Scientist: The target is UDP-glucose 4-epimerase from Burkholderiaceae, possibly just one domain of it, and the binder is an antibody Fv.

Target: MTLSGTVVERHWTVSADTSPVPGGFACTIRVSHDGAGGSFAHEFKHFKTFCSEREAVLDGLREGMLWIEQKLSKTFSM

Starting design: VH: QVQLQESGPGLVKPSQTLSLTCSFSGFPESVASMTVGWIRQPSGKGLEWLAYIDYNDITYYNPSLKSRLTISKDTSKNQVSLKITSVTAADTAVYFCARLVELNFDYWGQGTLVTVSS VL: DIQMTQSTSSLSASVGDRVTITCRASQRISFFFAWYQQKPGKAVKLLIYYASDLQSGVPSRFSGSGSGTDYTLTISSLQQEDFATYFCQQNLRYPWTFGQGTKLEIK

The predicted pose of the binder on its target:
Amino acid sequence: MTLSGTVVERHWTVSADTSPVPGGFACTIRVSHDGAGGSFAHEFKHFKTFCSEREAVLDGLREGMLWIEQKLSKTFSM
Amino acid sequence: QVQLQESGPGLVKPSQTLSLTCSFSGFPESVASMTVGWIRQPSGKGLEWLAYIDYNDITYYNPSLKSRLTISKDTSKNQVSLKITSVTAADTAVYFCARLVELNFDYWGQGTLVTVSS
Amino acid sequence: DIQMTQSTSSLSASVGDRVTITCRASQRISFFFAWYQQKPGKAVKLLIYYASDLQSGVPSRFSGSGSGTDYTLTISSLQQEDFATYFCQQNLRYPWTFGQGTKLEIK
Repeated sequence: MTLSGTVVERHWTVSADTSPVPGGFACTIRVSHDGAGGSFAHEFKHFKTFCSEREAVLDGLREGMLWIEQKLSKTFSM
Repeated sequence: QVQLQESGPGLVKPSQTLSLTCSFSGFPESVASMTVGWIRQPSGKGLEWLAYIDYNDITYYNPSLKSRLTISKDTSKNQVSLKITSVTAADTAVYFCARLVELNFDYWGQGTLVTVSS
Repeated sequence: DIQMTQSTSSLSASVGDRVTITCRASQRISFFFAWYQQKPGKAVKLLIYYASDLQSGVPSRFSGSGSGTDYTLTISSLQQEDFATYFCQQNLRYPWTFGQGTKLEIK
């Protein structure tokens, strides 16, 4: 069984998807931006293995949003 | 009869190590499968998040205090502990332990006052 | 660090009033936001999580709203037991931070 969640905020999309692994659930985080200057996409794994798919999605969304804020606060986000 | 109970020394001298314990009783799950954090409140002040330890025993610390904090679990006693080294008067506060569920502190202990004084 | 600012430190109101408490984050935090209630000498109580979700066991007169940087807690008809200090919190970025509190007092 898998669960996914998505948040859209100002041209950014964050999604989190679970998959079963030994010991619980893994979470894959996808961030994307589609604006006038072109498109961007990045995918990474959450570092935790979760006991709950709902927690995995929520913390995955948090890490994705955090990744975007970190990118926007650095020169790479110009 | 679910209960979170903080236990601490009450009074600690400057430069010593403050040790706090959070005991769990009446919960259907063991502390081993919980995420537990510590929050403190100096008298008449706001709340300050200190640390939490998750069900994989991964620890998360407030960066401003990280060098002085240690959070740990003792699953045989169903307890979570926090140590703060090299205490000063600024560490005087009420200390709360709380359960973290889906990134929210959904159940808190009553708190225990710790005073740092010579 | 994300600073959480509650511009009103103290608020006086009467039983039956509608009360609104505000909180502003120094950065956008989306829905990673919660409200807590504290009475002297008591355990802190979670009221609202993820900006607008009501915690189990919390009366429906409490509601939360907001997004981005500006958030509100509303008590639709104030009750005697609602006199307390209210803290906002962000849980997006470590360190997780709280507002300094708004004390709600009987008029």

Where is the site?

Colleague: Mainly on a helical face from Arg54 to Glu69, with the Phe47–Cys51 loop and Val7, Glu9 and Arg10. Numbering is sequential along each chain, antibody included. All structures and outcomes here are computed, not measured, and may be mistaken.

Scientist: The first step combines heavy-chain Y55N and L103G with light-chain R93K. What do the original residues touch?

Colleague: Tyr55 in CDR-H2 lies against target Phe50, Cys51 and Glu55, hydrogen-bonding to the last. Leu103 in CDR-H3 meets target Asp59 and Arg62, and Arg93 in CDR-L3 meets target Leu66. The variant ranks far lower, with no reliable pose, perhaps because smaller side chains leave gaps.

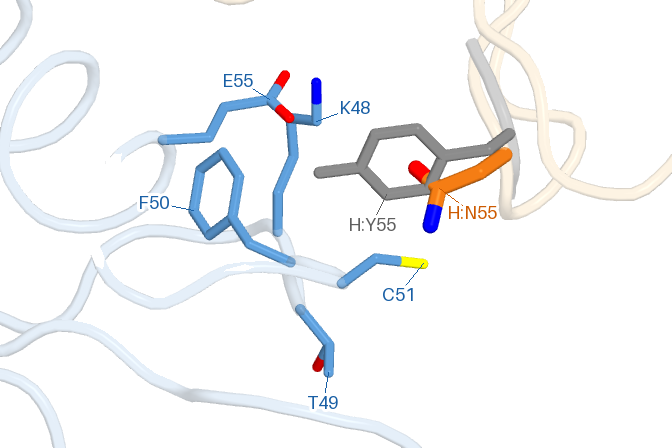
Heavy-chain Y55N near target Phe50 and Glu55, with the old side chain gray, the new orange and target residues blue. Each close-up shows one of several predicted models, with close polar atoms joined by dashes; the discussion ignores those that don't recur across predictions.

Scientist: What about heavy-chain Y55M with light-chain L92V?

Colleague: Besides Tyr55, this replaces a CDR-L3 leucine covering target Arg62, Met65 and Leu66. The pair is predicted to be very damaging, leaving the interface uncertain. Losing the ring or the leucine's reach could be responsible.

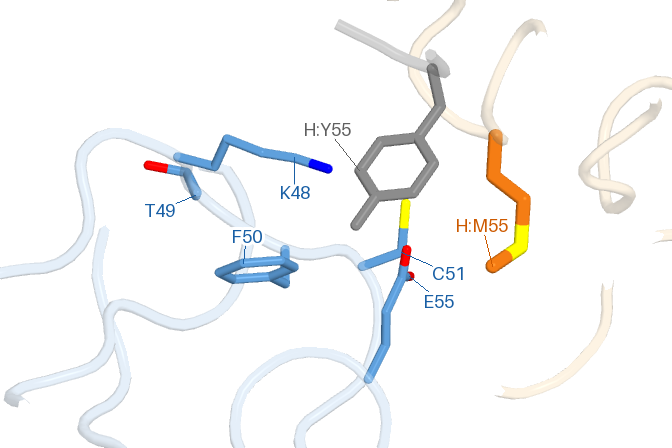
Heavy-chain Y55M beside target Phe50, Cys51 and Glu55.

Scientist: And heavy-chain I58R and L103G with light-chain L92F?

Colleague: Ile58 in CDR-H2 has no stable contact, while both leucines touch target Arg62. The predicted effect is strongly negative, with no dependable pose. L103G recurs, making it a suspect, though it isn't isolated.

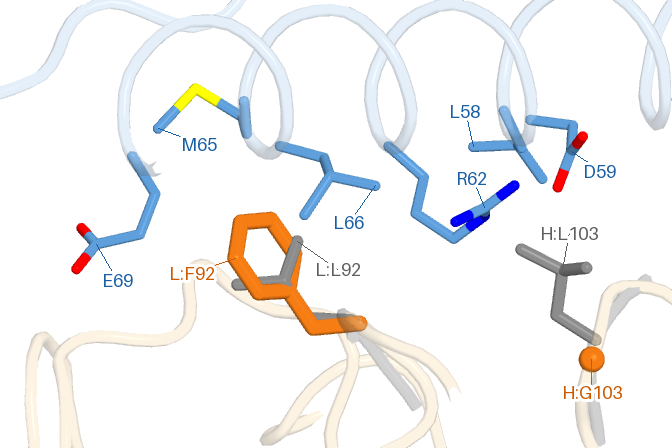
Light-chain L92F and heavy-chain L103G around target Asp59, Arg62 and Leu66.

Scientist: Suppose heavy-chain Y55F accompanies light-chain F31I?

Colleague: Tyr55 has its hydrogen bond to target Glu55, and Phe31 in CDR-L1 touches target Val7. The pair is predicted to be tolerated, but the start remains the current lead. Phe55 rests against target Thr49, Phe50 and Cys51, while Ile31 loses contact. The ring at 55 seems more important than its hydroxyl.

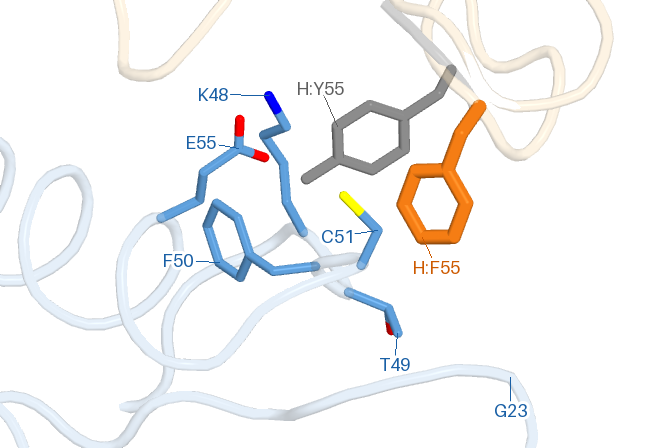
Heavy-chain Y55F with target Thr49, Phe50 and Cys51.

Scientist: How about heavy-chain I58R and T59E with light-chain Y94F?

Colleague: Neither CDR-H2 residue touches the target steadily; Tyr94 in CDR-L3 leans on target Arg62. This ranks higher and becomes the current lead. Arg58 reaches target Phe47, Glu59 stays free, and Phe94 only grazes Arg62. Light-chain Arg93 gains a salt bridge to target Glu69. The added contacts may help, but no single change can be credited.

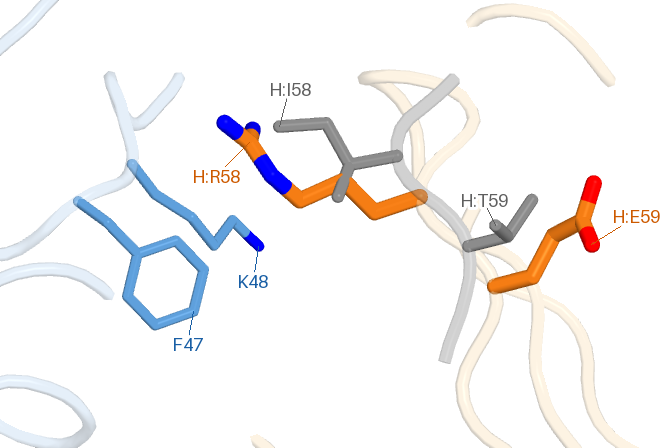
Heavy-chain I58R and T59E near target Phe47 and Lys48.

Scientist: What do light-chain S30V and R93G do?

Colleague: Ser30 in CDR-L1 touches target Met65, and Arg93 engages target Leu66 and Glu69. The result ranks far lower and cannot be placed reliably. Glycine may cost packing and loosen the loop, or branched valine may crowd its neighbors.

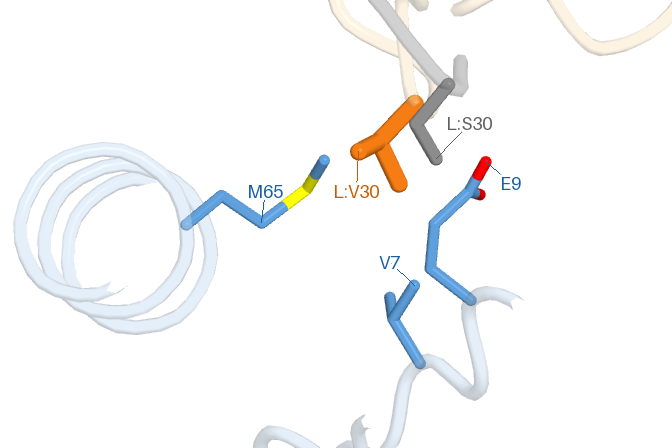
Light-chain S30V overlaid on the earlier pose, near target Val7, Glu9 and Met65.

Scientist: And heavy-chain E102A with light-chain W96Y?

Colleague: Glu102 in CDR-H3 forms a salt bridge with target Arg54 and touches Glu55 and Leu58; Trp96 in CDR-L3 skims target Arg62. These changes are predicted to be highly damaging, with no clear pose. Losing the charge pair is a plausible cause.

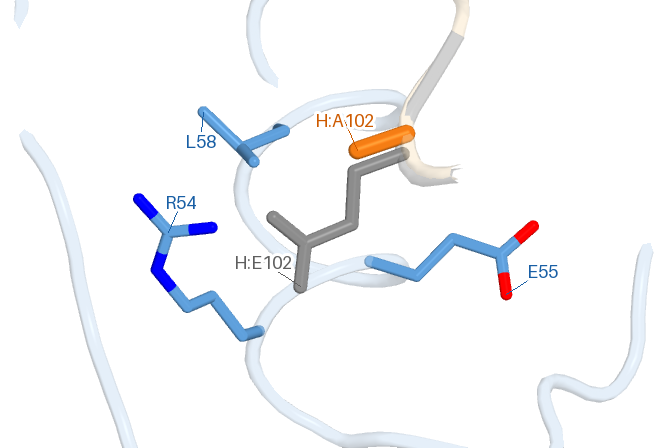
Heavy-chain E102A overlaid on the earlier pose, beside target Arg54, Glu55 and Leu58.

Scientist: What of light-chain F31S, Y49W and F94L?

Colleague: Phe31 now covers target Val7 and Leu58. Framework Tyr49 brushes target Arg54, and Phe94 brushes target Arg62. The predicted effect is sharply negative, and without a trustworthy pose the cause stays unclear.

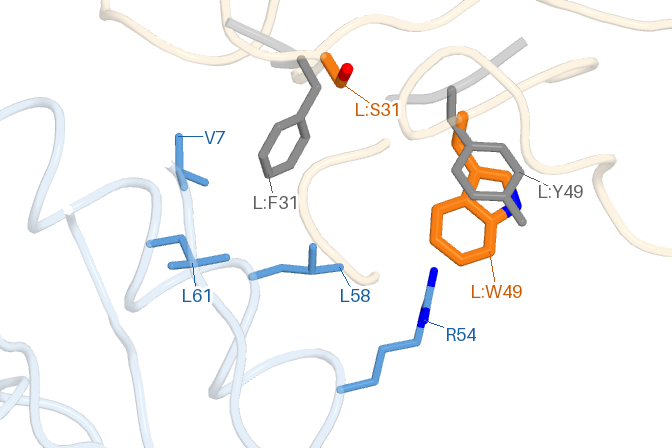
Light-chain F31S and Y49W with target Val7, Arg54 and Leu58.

Scientist: How does heavy-chain L103D with light-chain Y50M fare?

Colleague: Leu103 sits against target Asp59, and Tyr50 in CDR-L2 against target Leu58. The variant ranks much lower, its placement unresolved. The new aspartate might repel Asp59, and methionine lacks tyrosine's flat packing face.

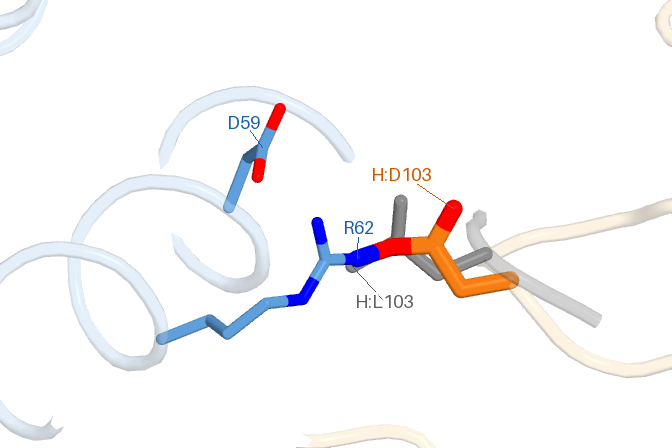
Heavy-chain L103D beside target Asp59 and Arg62.

Scientist: What about heavy-chain E29Q and V101F?

Colleague: Neither Glu29 in CDR-H1 nor Val101 in CDR-H3 has a lasting target contact. The pair is predicted to be advantageous and is carried forward. The replacements have none either, though heavy-chain Leu103 gains target Leu58. An indirect effect on loop shape is possible.

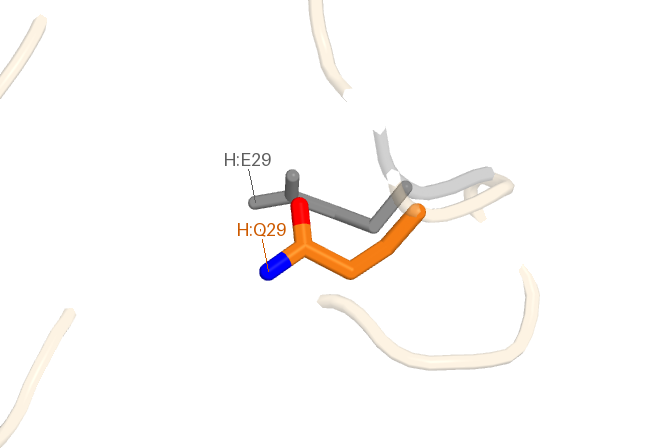
Heavy-chain E29Q, with no target residue close enough to draw.

Scientist: And light-chain F32Q with Y50L?

Colleague: Phe32 in CDR-L1 lies on target Leu61 and Arg62, and Tyr50 on target Leu58. This step ranks far lower, yielding no convincing pose. Those helix leucines probably favor aromatic cover.

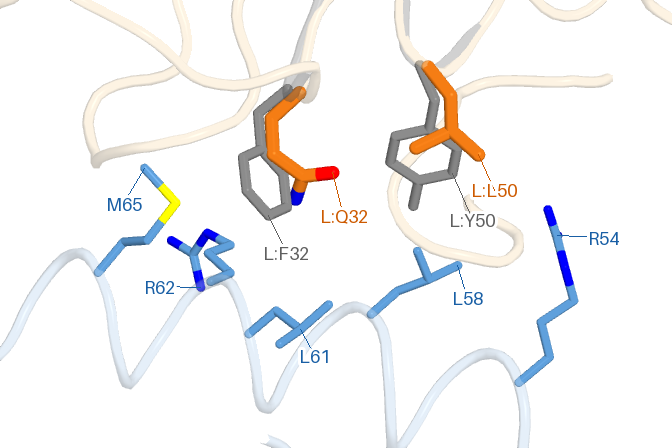
Light-chain F32Q and Y50L overlaid on the earlier pose, near target Leu58, Leu61 and Arg62.

Scientist: What happens with heavy-chain N56D and light-chain F31I?

Colleague: Asn56 in CDR-H2 grazes target Lys48 and Thr49; Phe31 covers target Val7 and Leu58. The ranking hardly moves, so the current lead stays. Asp56 only brushes Lys48, apparently gaining little from the opposite charge, and Ile31 keeps Val7.

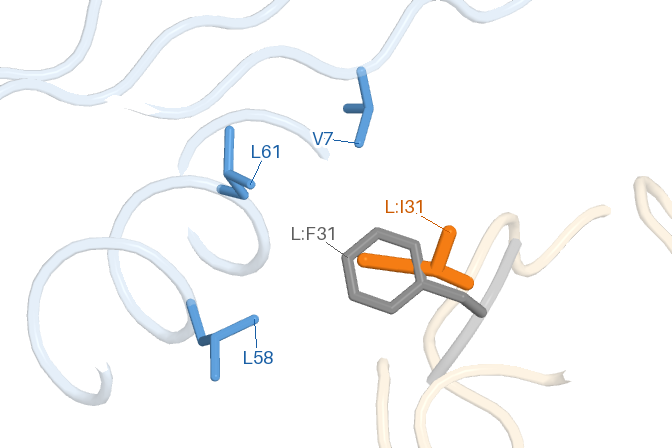
Light-chain F31I near target Val7, Leu58 and Leu61.

Scientist: And those two changes plus heavy-chain S33A?

Colleague: Ser33 in CDR-H1 has no regular target partner. The trio is predicted to be tolerated, but isn't kept. Ala33 finds no partner either, Asp56 stays marginal and Ile31 touches target Val7, suggesting these positions are peripheral.

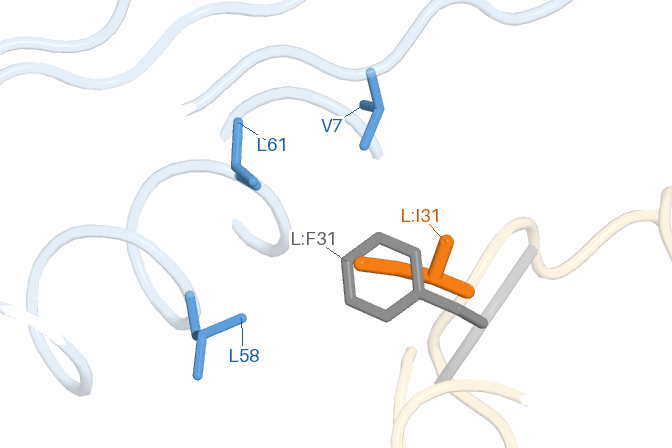
Light-chain F31I with target Val7, Leu58 and Leu61.

Scientist: How about heavy-chain R58Y with light-chain L92F?

Colleague: Arg58 rests on target Phe47 and hydrogen-bonds to its backbone; Leu92 contacts target Arg62 and Leu66. The predicted effect is about neutral, leaving the current lead in place. Tyr58 still meets Phe47. Phe92 keeps a backbone hydrogen bond to Arg62 and spreads over target Met65, Leu66 and Glu69, so both positions seem to accommodate rings.

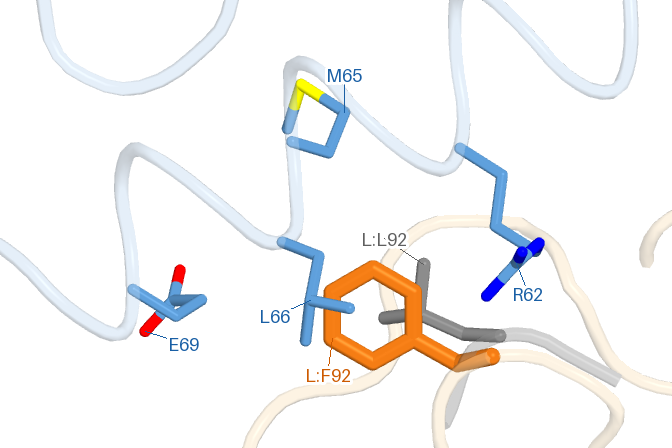
Light-chain L92F beside target Arg62, Met65, Leu66 and Glu69.

Scientist: What about light-chain F31I with D53N?

Colleague: Phe31 contacts target Val7 and Leu58, and Asp53 in CDR-L2 just reaches target Arg54. This ranks higher and becomes the current lead. Ile31 merely grazes Val7 and Asn53 has no stable contact, so the contacts don't explain the gain.

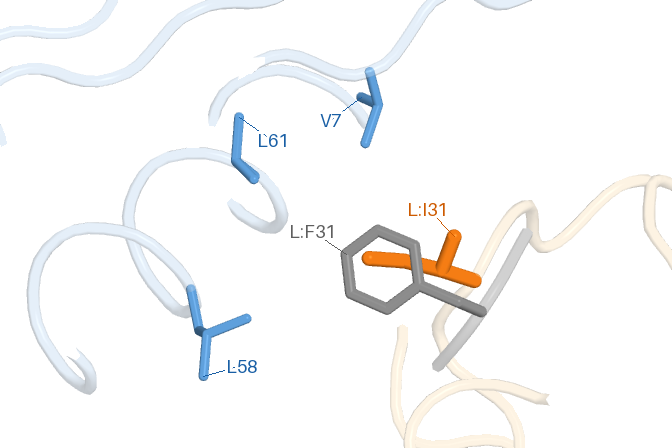
Light-chain F31I alongside target Val7, Leu58 and Leu61.

Scientist: And light-chain R28P with I31Y?

Colleague: Arg28 in CDR-L1 forms a salt bridge with target Glu9, near the like-charged Arg10; Ile31 skims target Val7. The step is predicted to be severely damaging, with no reliable pose. Proline removes the charge and may distort the loop, though the tyrosine could contribute.

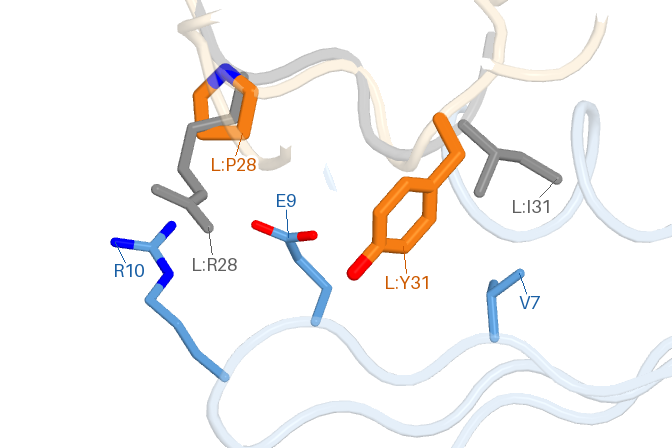
Light-chain R28P and I31Y overlaid on the earlier pose, near target Val7, Glu9 and Arg10.

Scientist: What do light-chain L92F, R93K and F94Y give?

Colleague: Leu92 meets target Arg62 and Leu66, Arg93 engages target Leu66 and Glu69, and Phe94 brushes Arg62. The variant ranks about level and isn't adopted. Lys93 keeps Leu66 without the salt bridge, and Tyr94 makes only light contact. Phe92 adds target Met65 and Glu69, perhaps compensating.

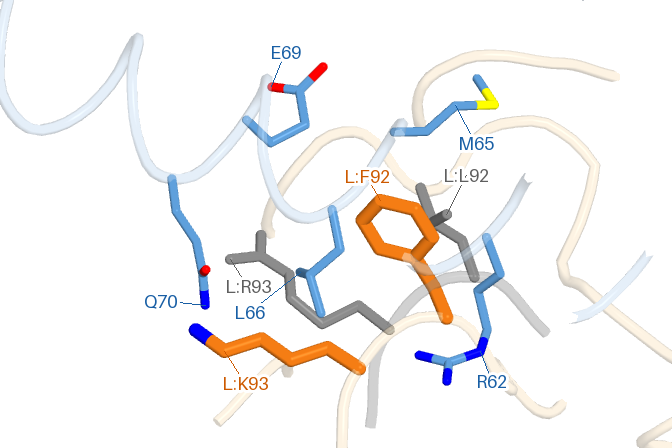
Light-chain L92F and R93K with target Arg62, Met65, Leu66 and Glu69.

Scientist: Which design is best overall?

Colleague: The one carrying heavy-chain E29Q, I58R, T59E and V101F and light-chain F31I, D53N and Y94F. It ranks far higher than the start, with a confidently predicted interface.

Its sequence: VH: QVQLQESGPGLVKPSQTLSLTCSFSGFPQSVASMTVGWIRQPSGKGLEWLAYIDYNDREYYNPSLKSRLTISKDTSKNQVSLKITSVTAADTAVYFCARLFELNFDYWGQGTLVTVSS VL: DIQMTQSTSSLSASVGDRVTITCRASQRISIFFAWYQQKPGKAVKLLIYYASNLQSGVPSRFSGSGSGTDYTLTISSLQQEDFATYFCQQNLRFPWTFGQGTKLEIK

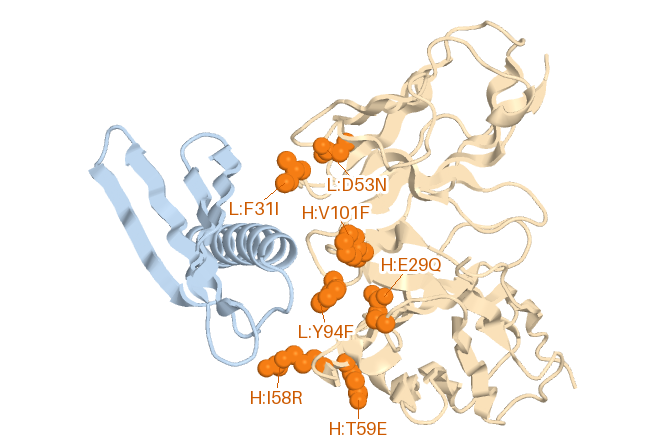
The final complex, with the target pale blue, the binder pale orange and side chains that differ from the start as orange spheres.

Scientist: So what does this target want from a binder?

Colleague: The predictions favor nonpolar cover along the helix: light-chain Tyr50 and Phe32 over target Leu58 and Leu61, leucine or phenylalanine at light-chain 92, and a long side chain at 93, both against target Leu66. At the target loop, they favor a ring at heavy-chain 55 against Phe50, and arginine or tyrosine at heavy-chain 58 against Phe47. They also favor keeping heavy-chain Glu102 paired with target Arg54, light-chain Arg28 with target Glu9, and heavy-chain Leu103 against target Asp59.

Because the changes come in groups, these preferences are inferences. The predicted gains come from changing residues with little or modest contact while preserving the central ones. What the predictions disfavor is stripping the central rings, putting glycine or proline at contact positions, or setting an acid beside target Asp59.